Interviewer: What is the target here? The two sequences in play are these.
Target: MTVAAWSEQWLAAQTGIKPSTRYRYGSLLRTHVLPLWGRYRLADVTHAEVAAWVASLRSKASAPSTVRQAHRVFSLLLELAVRDGRIPAIRPPAFPCRG
Starting binder, a nanobody: QVQLVESGGGVVQTGDSLMLSCTVSGHIDDLDFTGWFRQTPRKQREFVAAISSGGSISIYGNSVKGRFTVSRDNAKNMVYLRMNSLKPEDTAVYFCAVALYVRAGKIRPEDVKYWGQGTQVTVSS

Modelled complex:
């Protein structure tokens, strides 16, 4: 299962959030997460690569809040994948955005 | 159905530059990567470079990093490989490719969905 396919299931499962939040999560995924990660399999995502990705977002002069939000959305979808047993309990590389 | 047609191959001297083009026909998913592999007669296909459909993400094989640049022109449905500082070891058949998966910042040949026919690049001493 790819990150792209999982993100669709993850977003559909977000029934307890406001519609505006679901829309914002979808936008962050399409704009910042899926261009790089969409063709990765969930099992191939490593915490080292996620850390490098966050660093690359910062170097592109993306706003710090946008970087934190993109990282948070990706972390949330990976956390559910761990909980559902789709990947091992491998923590995403930590830049604690909410620390 | 997707078809990939390479052009721009030829014979050049060590140190020269060359640009390869890949014409992409058909629909490619917005998340797909398109790029380049190369092969010599005695070896498996080696990943060279790839670019995302939006053009925002480029990935490179270690042997070409800093010398080669992948780019695209979506209006013309073209993907390019600019090869600088060419060496005799860059001599190969170069293939355009569209990938199913990315792993560890590269693309494996077994994860390619579509291949082009290839174009020969020969770098003389």
């Amino acid at each position: 299962m790819t990150v792209a396919a999982w993100s669709e299931q993850w977003l559909a499962a977000q029934t307890g959030i406001k519609p505006s939040t679901r829309y914002r999560y979808g936008s962050l995924l399409r704009t910042h997460v899926l261009p790089l990660w969409g063709r990765y399999r969930l099992a191939d995502v490593t915490h080292a690569e996620v850390a490098a990705w966050v660093a690359s977002l910062r170097s592109k002069a993306s706003a710090p809040s946008t970087v934190r939000q993109a990282h948070r959305v990706f972390s949330l979808l990976l956390e559910l994948a761990v909980r559902d047993g789709r990947i091992p309990a491998i923590r995403p590389p930590a830049f604690p955005c909410r620390g | 159905q997707v078809q990939l047609v390479e052009s721009g191959g030829g014979v050049v001297q060590t140190g020269d530059s060359l640009m390869l083009s890949c014409t992409v026909s058909g629909h490619i998913d917005d998340l797909d990567f398109t790029g380049w592999f190369r092969q010599t007669p005695r070896k498996q296909r080696e990943f060279v470079a790839a670019i995302s459909s939006g053009g925002s993400i480029s990935i490179y094989g270690n042997s070409v990093k800093g010398r080669f640049t992948v780019s695209r022109d979506n209006a013309k449905n073209m993907v390019y490989l600019r090869m600088n500082s060419l060496k005799p070891e860059d001599t190969a058949v170069y293939f355009c490719a569209v990938a199913l998966y990315v792993r560890a910042g590269k693309i494996r040949p077994e994860d390619v969905k579509y291949w082009g026919q290839g174009t020969q690049v020969t770098v003389s001493s």

Designer: The target is the N-terminal SAM-like domain of a phage integrase from Geodermatophilus. Phage integrases cut and rejoin DNA to insert viral genomes into host chromosomes. Residue numbers for both chains simply count along the sequences shown.

Interviewer: What does the site look like?

Designer: It mixes a greasy patch with charge. The target's Leu34, Pro35 and Leu36 offer hydrophobic surface, and its Arg39, Tyr40 and Arg41 form a basic loop segment beside the acidic Asp44. In the starting model, the binder's Asp29 and Asp32, in CDR1, form salt bridges with the target's Arg39, while Leu31 packs against Leu34 and Arg39. Ile57, in CDR2, covers Pro35 and Leu36. In CDR3, Tyr101 rests on Thr2 and Arg41, Val102 pairs backbone to backbone with Arg39 and touches Tyr40, Arg103 forms a salt bridge with Asp44, and Gly105 makes a backbone hydrogen bond to Tyr40. The structures and the binding changes are both a model's predictions; nobody has measured them.

Interviewer: The first candidate carries leucine 31 to lysine, in CDR1. What happens?

Designer: Predicted binding is greatly reduced, so the starting design remains the baseline. Leu31 sits against the target's Leu34 and Arg39. With lysine, the model finds no placement it trusts, so there are no new contacts to read. A likely reason is charge: lysine puts a positive group beside a greasy residue and an arginine.

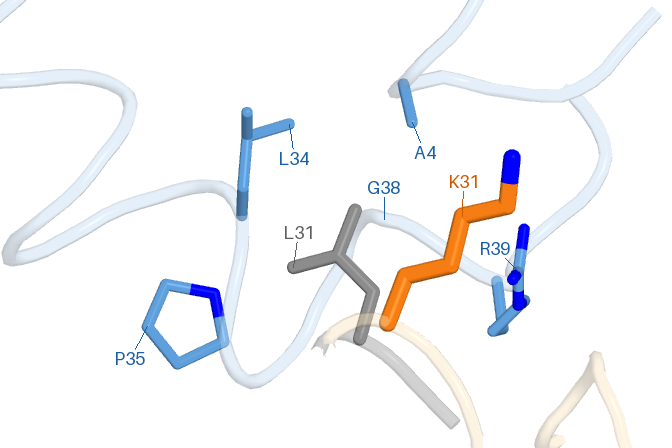
Leucine 31 to lysine, laid onto the earlier design's pose, with the old side chain in gray, the new one in orange and the target's Ala4, Leu34, Pro35, Gly38 and Arg39 in blue. The close-ups each come from a single predicted structure, whose polar contacts are dashed; some don't hold up in repeat predictions, and the text doesn't count them.

Interviewer: Now CDR3, with arginine 103 to isoleucine. Does a greasy side chain work there?

Designer: No, computed binding goes down sharply, and the baseline stands. Arg103 packs on the target's Asp44 and forms a salt bridge with it. Isoleucine has no charge to offer that aspartate, which probably explains the drop, though the candidate's own pose is too uncertain to show what replaces the bridge.

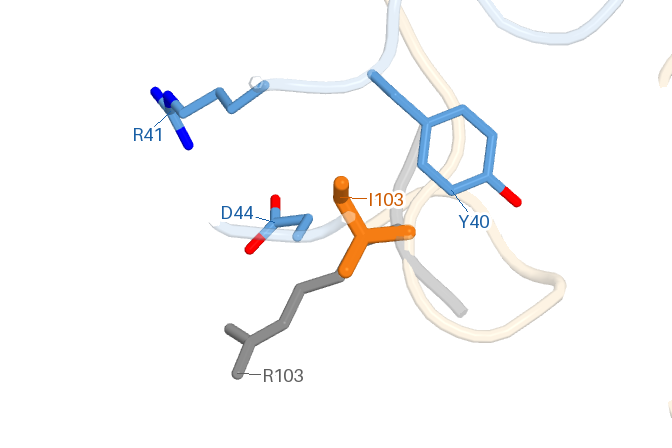
Arginine 103 to isoleucine, laid onto the earlier design's pose, with the target's Tyr40, Arg41 and Asp44.

Interviewer: In CDR2, the mutation is isoleucine 57 to valine, a small trim. Does it register?

Designer: It does: predicted binding is improved, and valine 57 joins the baseline. Before and after, the residue packs on the target's Pro35 and Leu36, so the contact list doesn't account for the gain. Perhaps the slightly smaller side chain fits more comfortably against the same two residues.

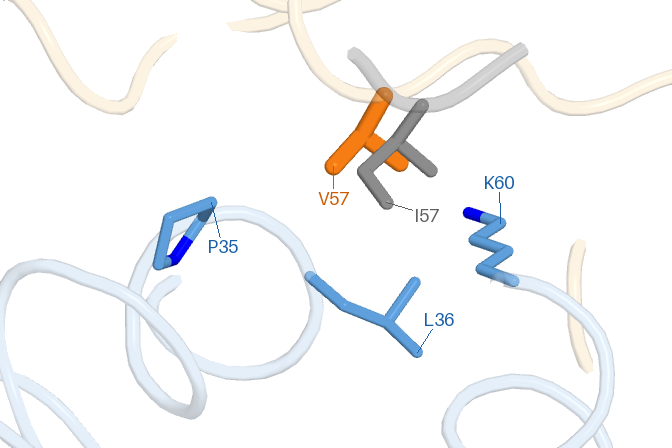
Isoleucine 57 to valine, with the target's Pro35, Leu36 and Lys60.

Interviewer: With valine 57 in place, what does glycine 105 to serine do in CDR3?

Designer: Computed binding falls a long way, and the mutation is dropped. In the baseline, Gly105 makes backbone hydrogen bonds to the target's Tyr40 and Glu49. Serine has a backbone too, so losing those bonds isn't inevitable, but the model no longer settles on a pose. One possibility is that serine's small polar side chain adds nothing greasy to repay the disturbance.

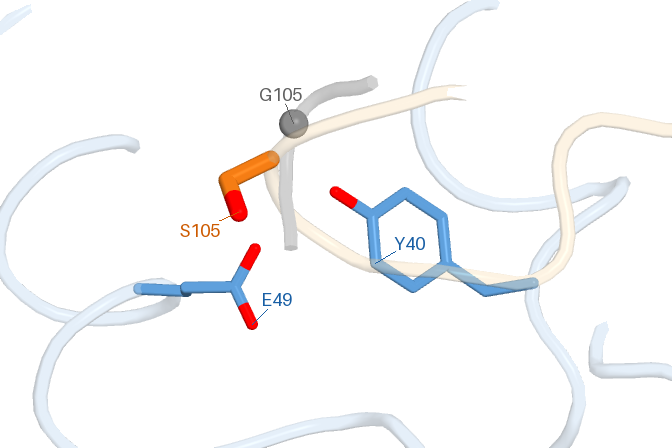
Glycine 105 to serine, laid onto the earlier design's pose, with the target's Tyr40 and Glu49.

Interviewer: Valine 102 to threonine keeps the size similar. Is it tolerated?

Designer: It isn't; predicted binding is much reduced and the baseline is unchanged. Val102 pairs through its backbone with the target's Arg39, while its side chain packs on Tyr40. Threonine is nearly the same size but more polar, so the likeliest cost is a poorer match to Tyr40. No dependable pose emerges to test that idea.

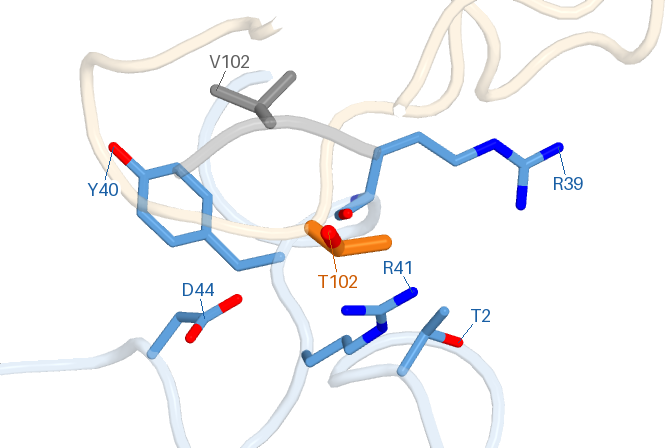
Valine 102 to threonine, laid onto the earlier design's pose, with the target's Thr2, Arg39, Tyr40, Arg41 and Asp44.

Interviewer: Next door is alanine 104 to proline. How does that candidate fare?

Designer: Far worse than the baseline in predicted binding, so alanine stays. Ala104 makes only slight contact with the target's Tyr40 and Glu49, so little direct contact is at stake. Proline restricts the backbone, and that may upset the neighbouring CDR3 residues that do the work. The model gives no reliable arrangement for the variant.

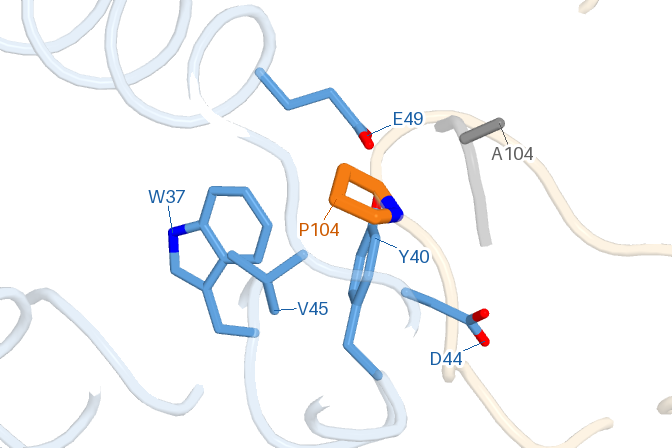
Alanine 104 to proline, laid onto the earlier design's pose, with the target's Trp37, Tyr40, Asp44, Val45 and Glu49.

Interviewer: Back at position 103, the mutation is arginine 103 to phenylalanine. Can an aromatic ring do the job?

Designer: Computed binding again goes down heavily, and arginine is kept. It has one drawback, since it lies near the target's Arg41, a like charge, but it also holds the salt bridge with Asp44. Phenylalanine removes both the drawback and the bridge. The result suggests that the bridge matters more, although the candidate has no trustworthy pose.

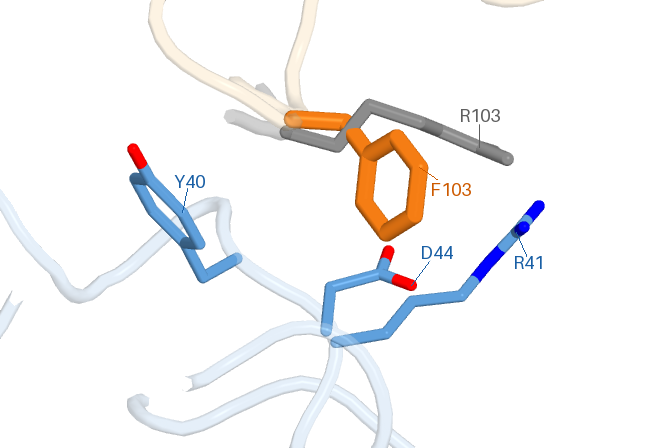
Arginine 103 to phenylalanine, laid onto the earlier design's pose, with the target's Tyr40, Arg41 and Asp44.

Interviewer: And arginine 103 to tryptophan, which is larger still?

Designer: The prediction is another large loss, with no change to the baseline. Tryptophan brings plenty of aromatic surface but no positive charge for the target's Asp44. That missing charge is again the simplest explanation, offered cautiously because the modelled complex is unsettled.

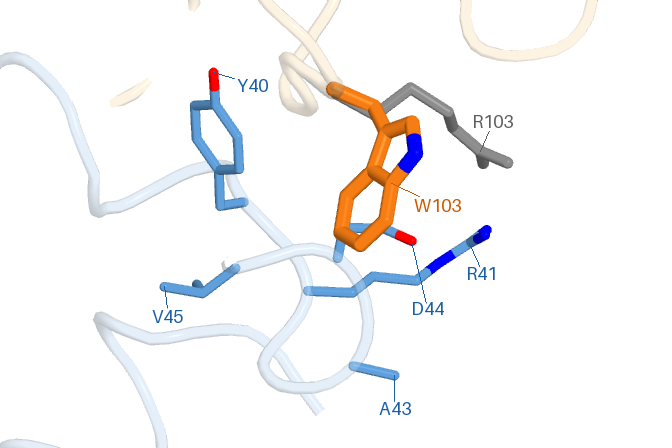
Arginine 103 to tryptophan, laid onto the earlier design's pose, with the target's Tyr40, Arg41, Ala43, Asp44 and Val45.

Interviewer: In CDR1, leucine 31 to tyrosine is tried on the valine 57 baseline. What comes of it?

Designer: Predicted binding is improved, and tyrosine 31 is carried forward with valine 57. Leu31 packs on the target's Leu34; Tyr31 keeps that contact and adds Ala4. The binder's Val102 also gains packing on Arg39. The larger aromatic side chain probably helps by covering more of the greasy surface.

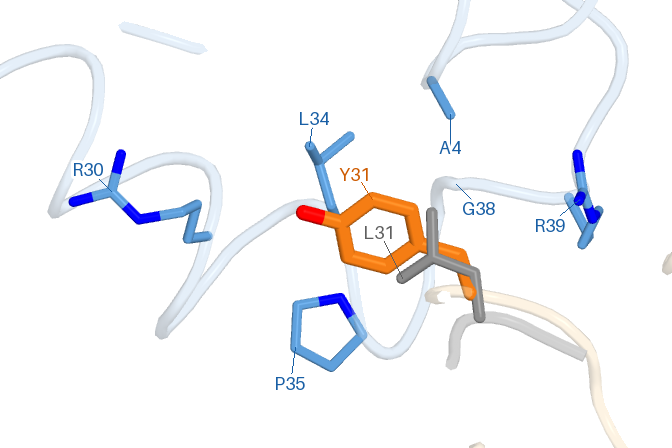
Leucine 31 to tyrosine, with the target's Ala4, Arg30, Leu34, Pro35, Gly38 and Arg39.

Interviewer: Position 57 returns, with valine 57 to leucine. Does a bigger greasy residue suit it?

Designer: Not according to the model: computed binding drops steeply, and valine remains. Val57 packs on the target's Pro35 and Leu36, and leucine is just as hydrophobic. Bulk alone can't be the whole story, because the original isoleucine is as large as leucine and gives a settled pose. The difference may lie in side-chain shape, but with no clear pose for leucine, that stays a guess.

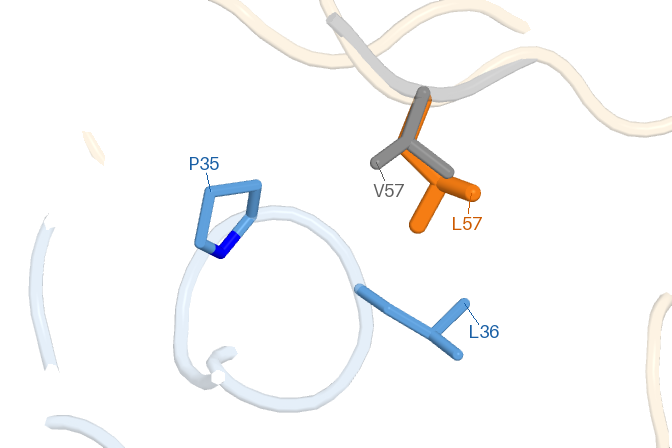
Valine 57 to leucine, laid onto the earlier design's pose, with the target's Pro35 and Leu36.

Interviewer: Arginine 103 to serine swaps a long charged side chain for a short polar one. Is a hydrogen bond enough?

Designer: It seems not, as predicted binding is greatly reduced and the baseline holds. This candidate is informative because its contact can be read: Ser103 forms a hydrogen bond to the target's Asp44, where Arg103 had packing and a salt bridge. Touching the aspartate is apparently not sufficient; the positive charge and longer reach of arginine look important.

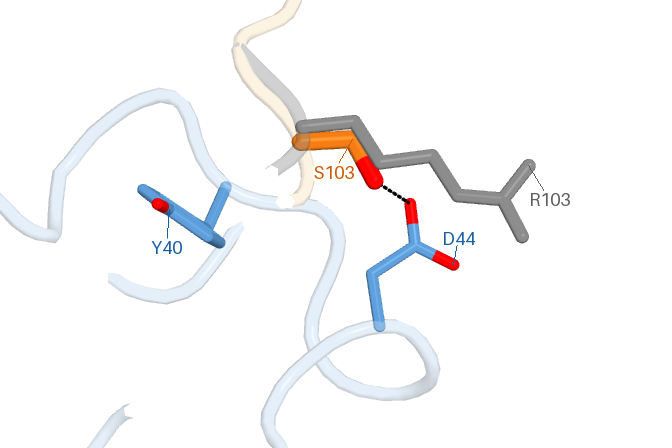
Arginine 103 to serine, with the target's Tyr40 and Asp44.

Interviewer: What about valine 57 to glutamate, a charge in CDR2?

Designer: Computed binding is far lower, so the mutation is rejected. Val57 lies on the target's Pro35 and Leu36, neither of which can pair with a negative charge. Burying glutamate against them is probably costly, and the model offers no firm pose for the result.

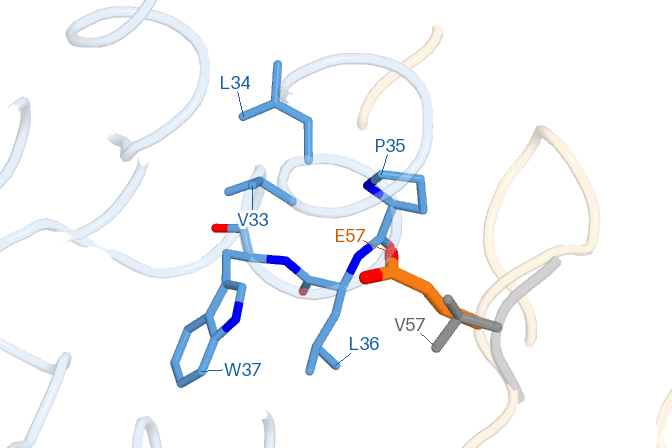
Valine 57 to glutamate, laid onto the earlier design's pose, with the target's Val33, Leu34, Pro35, Leu36 and Trp37.

Interviewer: Tyrosine 101 to glutamate places a negative charge near the target's Arg41. Does that attraction pay off?

Designer: It doesn't in the prediction, which shows a large loss and leaves tyrosine in place. Tyr101 packs on the target's Thr2 and Arg41. Glutamate could in principle attract the arginine, but it gives up the broad aromatic surface, and that may be the greater loss. No convincing pose shows a new salt bridge.

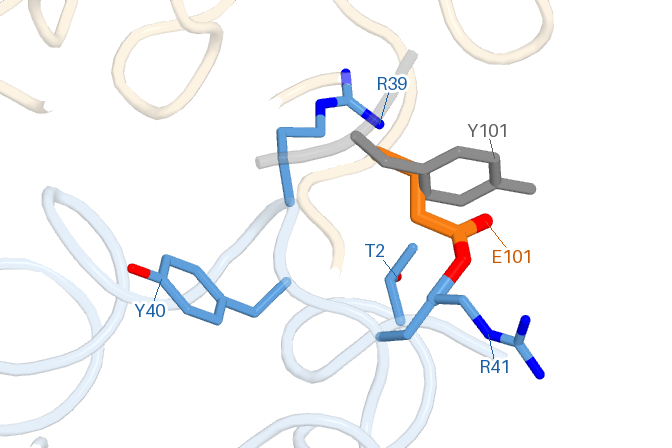
Tyrosine 101 to glutamate, with the target's Thr2, Arg39, Tyr40 and Arg41.

Interviewer: Aspartate 32 to glutamine removes a charge but stays polar. Is that enough in CDR1?

Designer: No; predicted binding is much reduced, and the baseline keeps its aspartate. Asp32 forms a salt bridge with the target's Arg39. Glutamine is neutral and can't replace it, which is the likely reason for the fall. The binder's Asp29 also bridges Arg39 in the starting model, yet it doesn't appear to make up for the change.

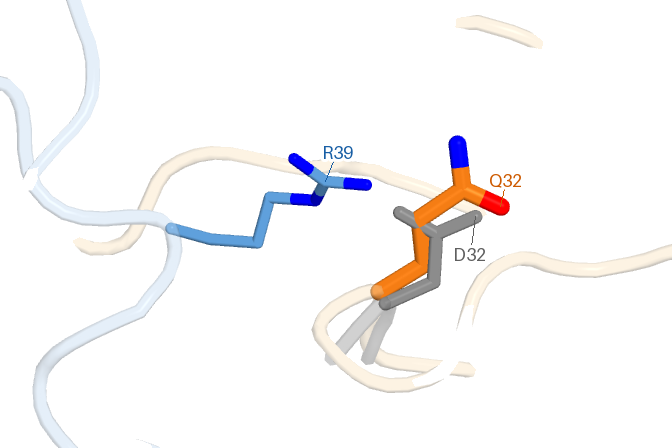
Aspartate 32 to glutamine, laid onto the earlier design's pose, with the target's Arg39.

Interviewer: Now tyrosine 31 to histidine, one aromatic ring for another. How close is it?

Designer: Not close: computed binding falls far below the baseline, and tyrosine stays. Oddly, His31 still packs on the target's Ala4 and Leu34 and adds Gly38, so the contacts don't explain the loss. Histidine is smaller and more polar, which may suit this greasy spot less well.

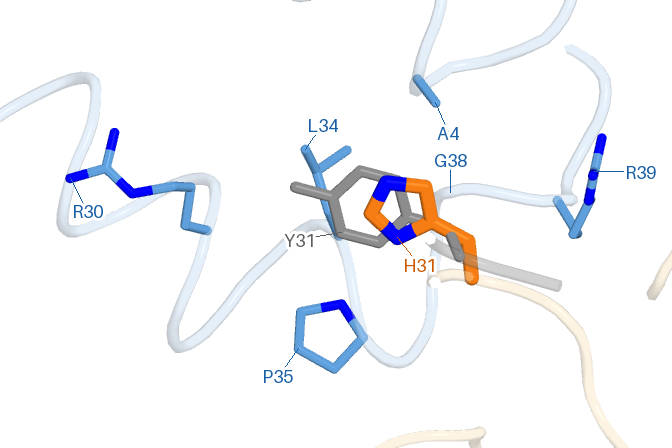
Tyrosine 31 to histidine, with the target's Ala4, Arg30, Leu34, Pro35, Gly38 and Arg39.

Interviewer: Glycine 105 to phenylalanine puts a large ring where serine was tried before. What does the model say?

Designer: Predicted binding is improved, and phenylalanine 105 joins valine 57 and tyrosine 31 in the baseline. The backbone hydrogen bond to the target's Tyr40 remains, and the new side chain packs on Leu36, Trp37, Glu49 and Ala52. The binder's Phe33 also gains contact with Leu36. The added hydrophobic surface is the probable source of the gain, and it is something serine couldn't supply.

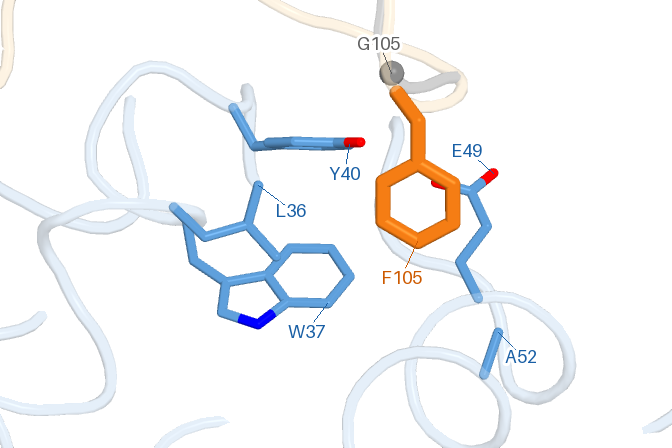
Glycine 105 to phenylalanine, with the target's Leu36, Trp37, Tyr40, Glu49 and Ala52.

Interviewer: Does the same idea carry over to CDR2, with serine 52 to phenylalanine?

Designer: It doesn't; computed binding goes down by a large margin and serine is retained. Ser52 only grazes the target's Pro35, whereas Phe52 packs on it properly. The listed contact improves while the prediction worsens, so the contacts leave this result unexplained. The extra bulk may cost something elsewhere.

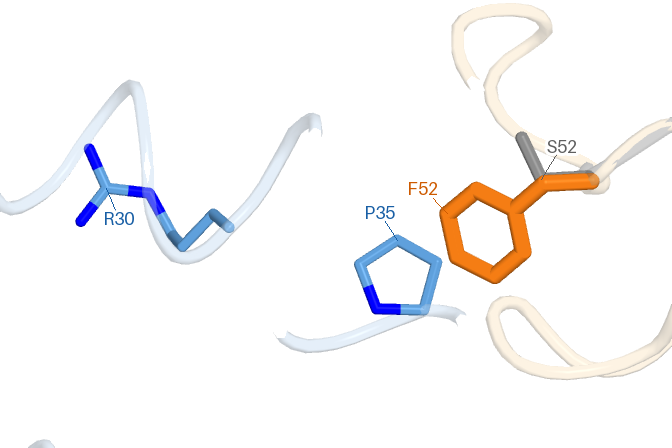
Serine 52 to phenylalanine, with the old binder laid onto the new pose and the target's Arg30 and Pro35.

Interviewer: Alanine 104 to proline comes up again, now beside phenylalanine 105. Does the new setting change the answer?

Designer: The answer is the same: predicted binding is far lower, and alanine stays. Ala104 still makes only marginal contact with the target's Tyr40 and Glu49, and the proline version still lacks a dependable pose. A restricted backbone remains a reasonable suspicion in both settings.

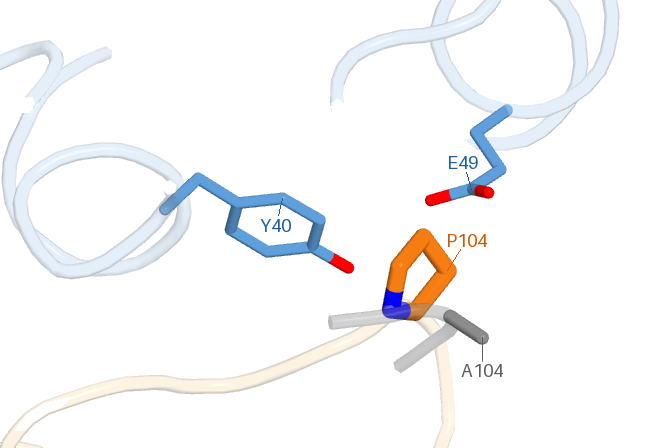
Alanine 104 to proline, laid onto the earlier design's pose, with the target's Tyr40 and Glu49.

Interviewer: And arginine 103 to leucine, on this same baseline?

Designer: Computed binding drops greatly, and arginine is kept. Leucine gives up the salt bridge with the target's Asp44 and has no charge to replace it. That reading fits every replacement seen at this position, although leucine's pose is itself unclear.

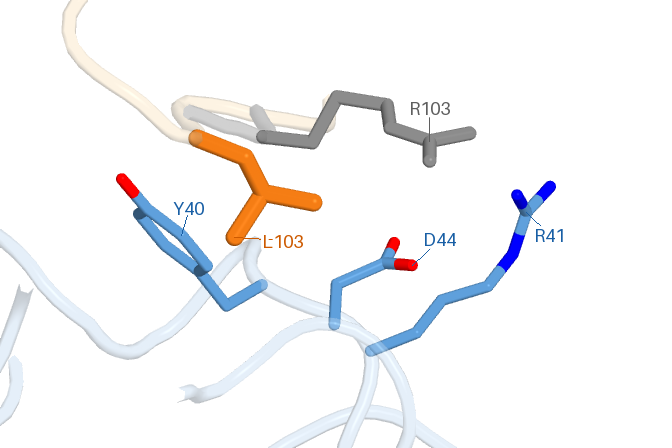
Arginine 103 to leucine, laid onto the earlier design's pose, with the target's Tyr40, Arg41 and Asp44.

Interviewer: Where does that leave the design?

Designer: The best design is the baseline carrying isoleucine 57 to valine, leucine 31 to tyrosine and glycine 105 to phenylalanine. Its predicted binding is far better than the starting design's, and the model is confident of the interface.
Final binder: QVQLVESGGGVVQTGDSLMLSCTVSGHIDDYDFTGWFRQTPRKQREFVAAISSGGSVSIYGNSVKGRFTVSRDNAKNMVYLRMNSLKPEDTAVYFCAVALYVRAFKIRPEDVKYWGQGTQVTVSS

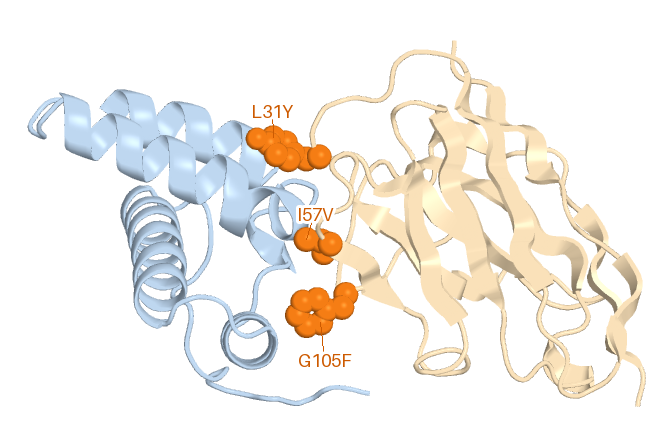
The whole final complex, with the target in pale blue, the binder in pale orange and the side chains that differ from the start as orange spheres.

Interviewer: So what does this target want from a binder?

Designer: The predictions favor matching each part of the site with its own chemistry. Against the target's Leu34 to Trp37 stretch, they favor hydrophobic side chains of the right shape. At binder position 31 that means tyrosine over leucine, with histidine and lysine both poor. At 57 it means compact valine over isoleucine, with leucine and glutamate to be avoided. At 105, phenylalanine is favored over glycine, and serine is poor.

The charged positions look less forgiving. Binder Arg103 faces the target's Asp44, and isoleucine, phenylalanine, tryptophan, serine and leucine all fail to replace it in the model. Asp32 should keep its negative charge for the target's Arg39. Asp29 bridges the same arginine, but no mutation tests it.

Around the basic loop, the predictions favor keeping Tyr101 as an aromatic and Val102 as a greasy residue, though each rests on a single substitution. Proline at 104 is best avoided, having done badly in two settings. Extra bulk isn't a general remedy either: phenylalanine helps at 105 but hurts at 52.

One open question is the binder's Arg108 and Lys113, which sit near the target's Arg41 and Arg39, like charges in both cases. Neither has been varied, so whether changing them would help is unknown, as is whether any of these designs binds in reality.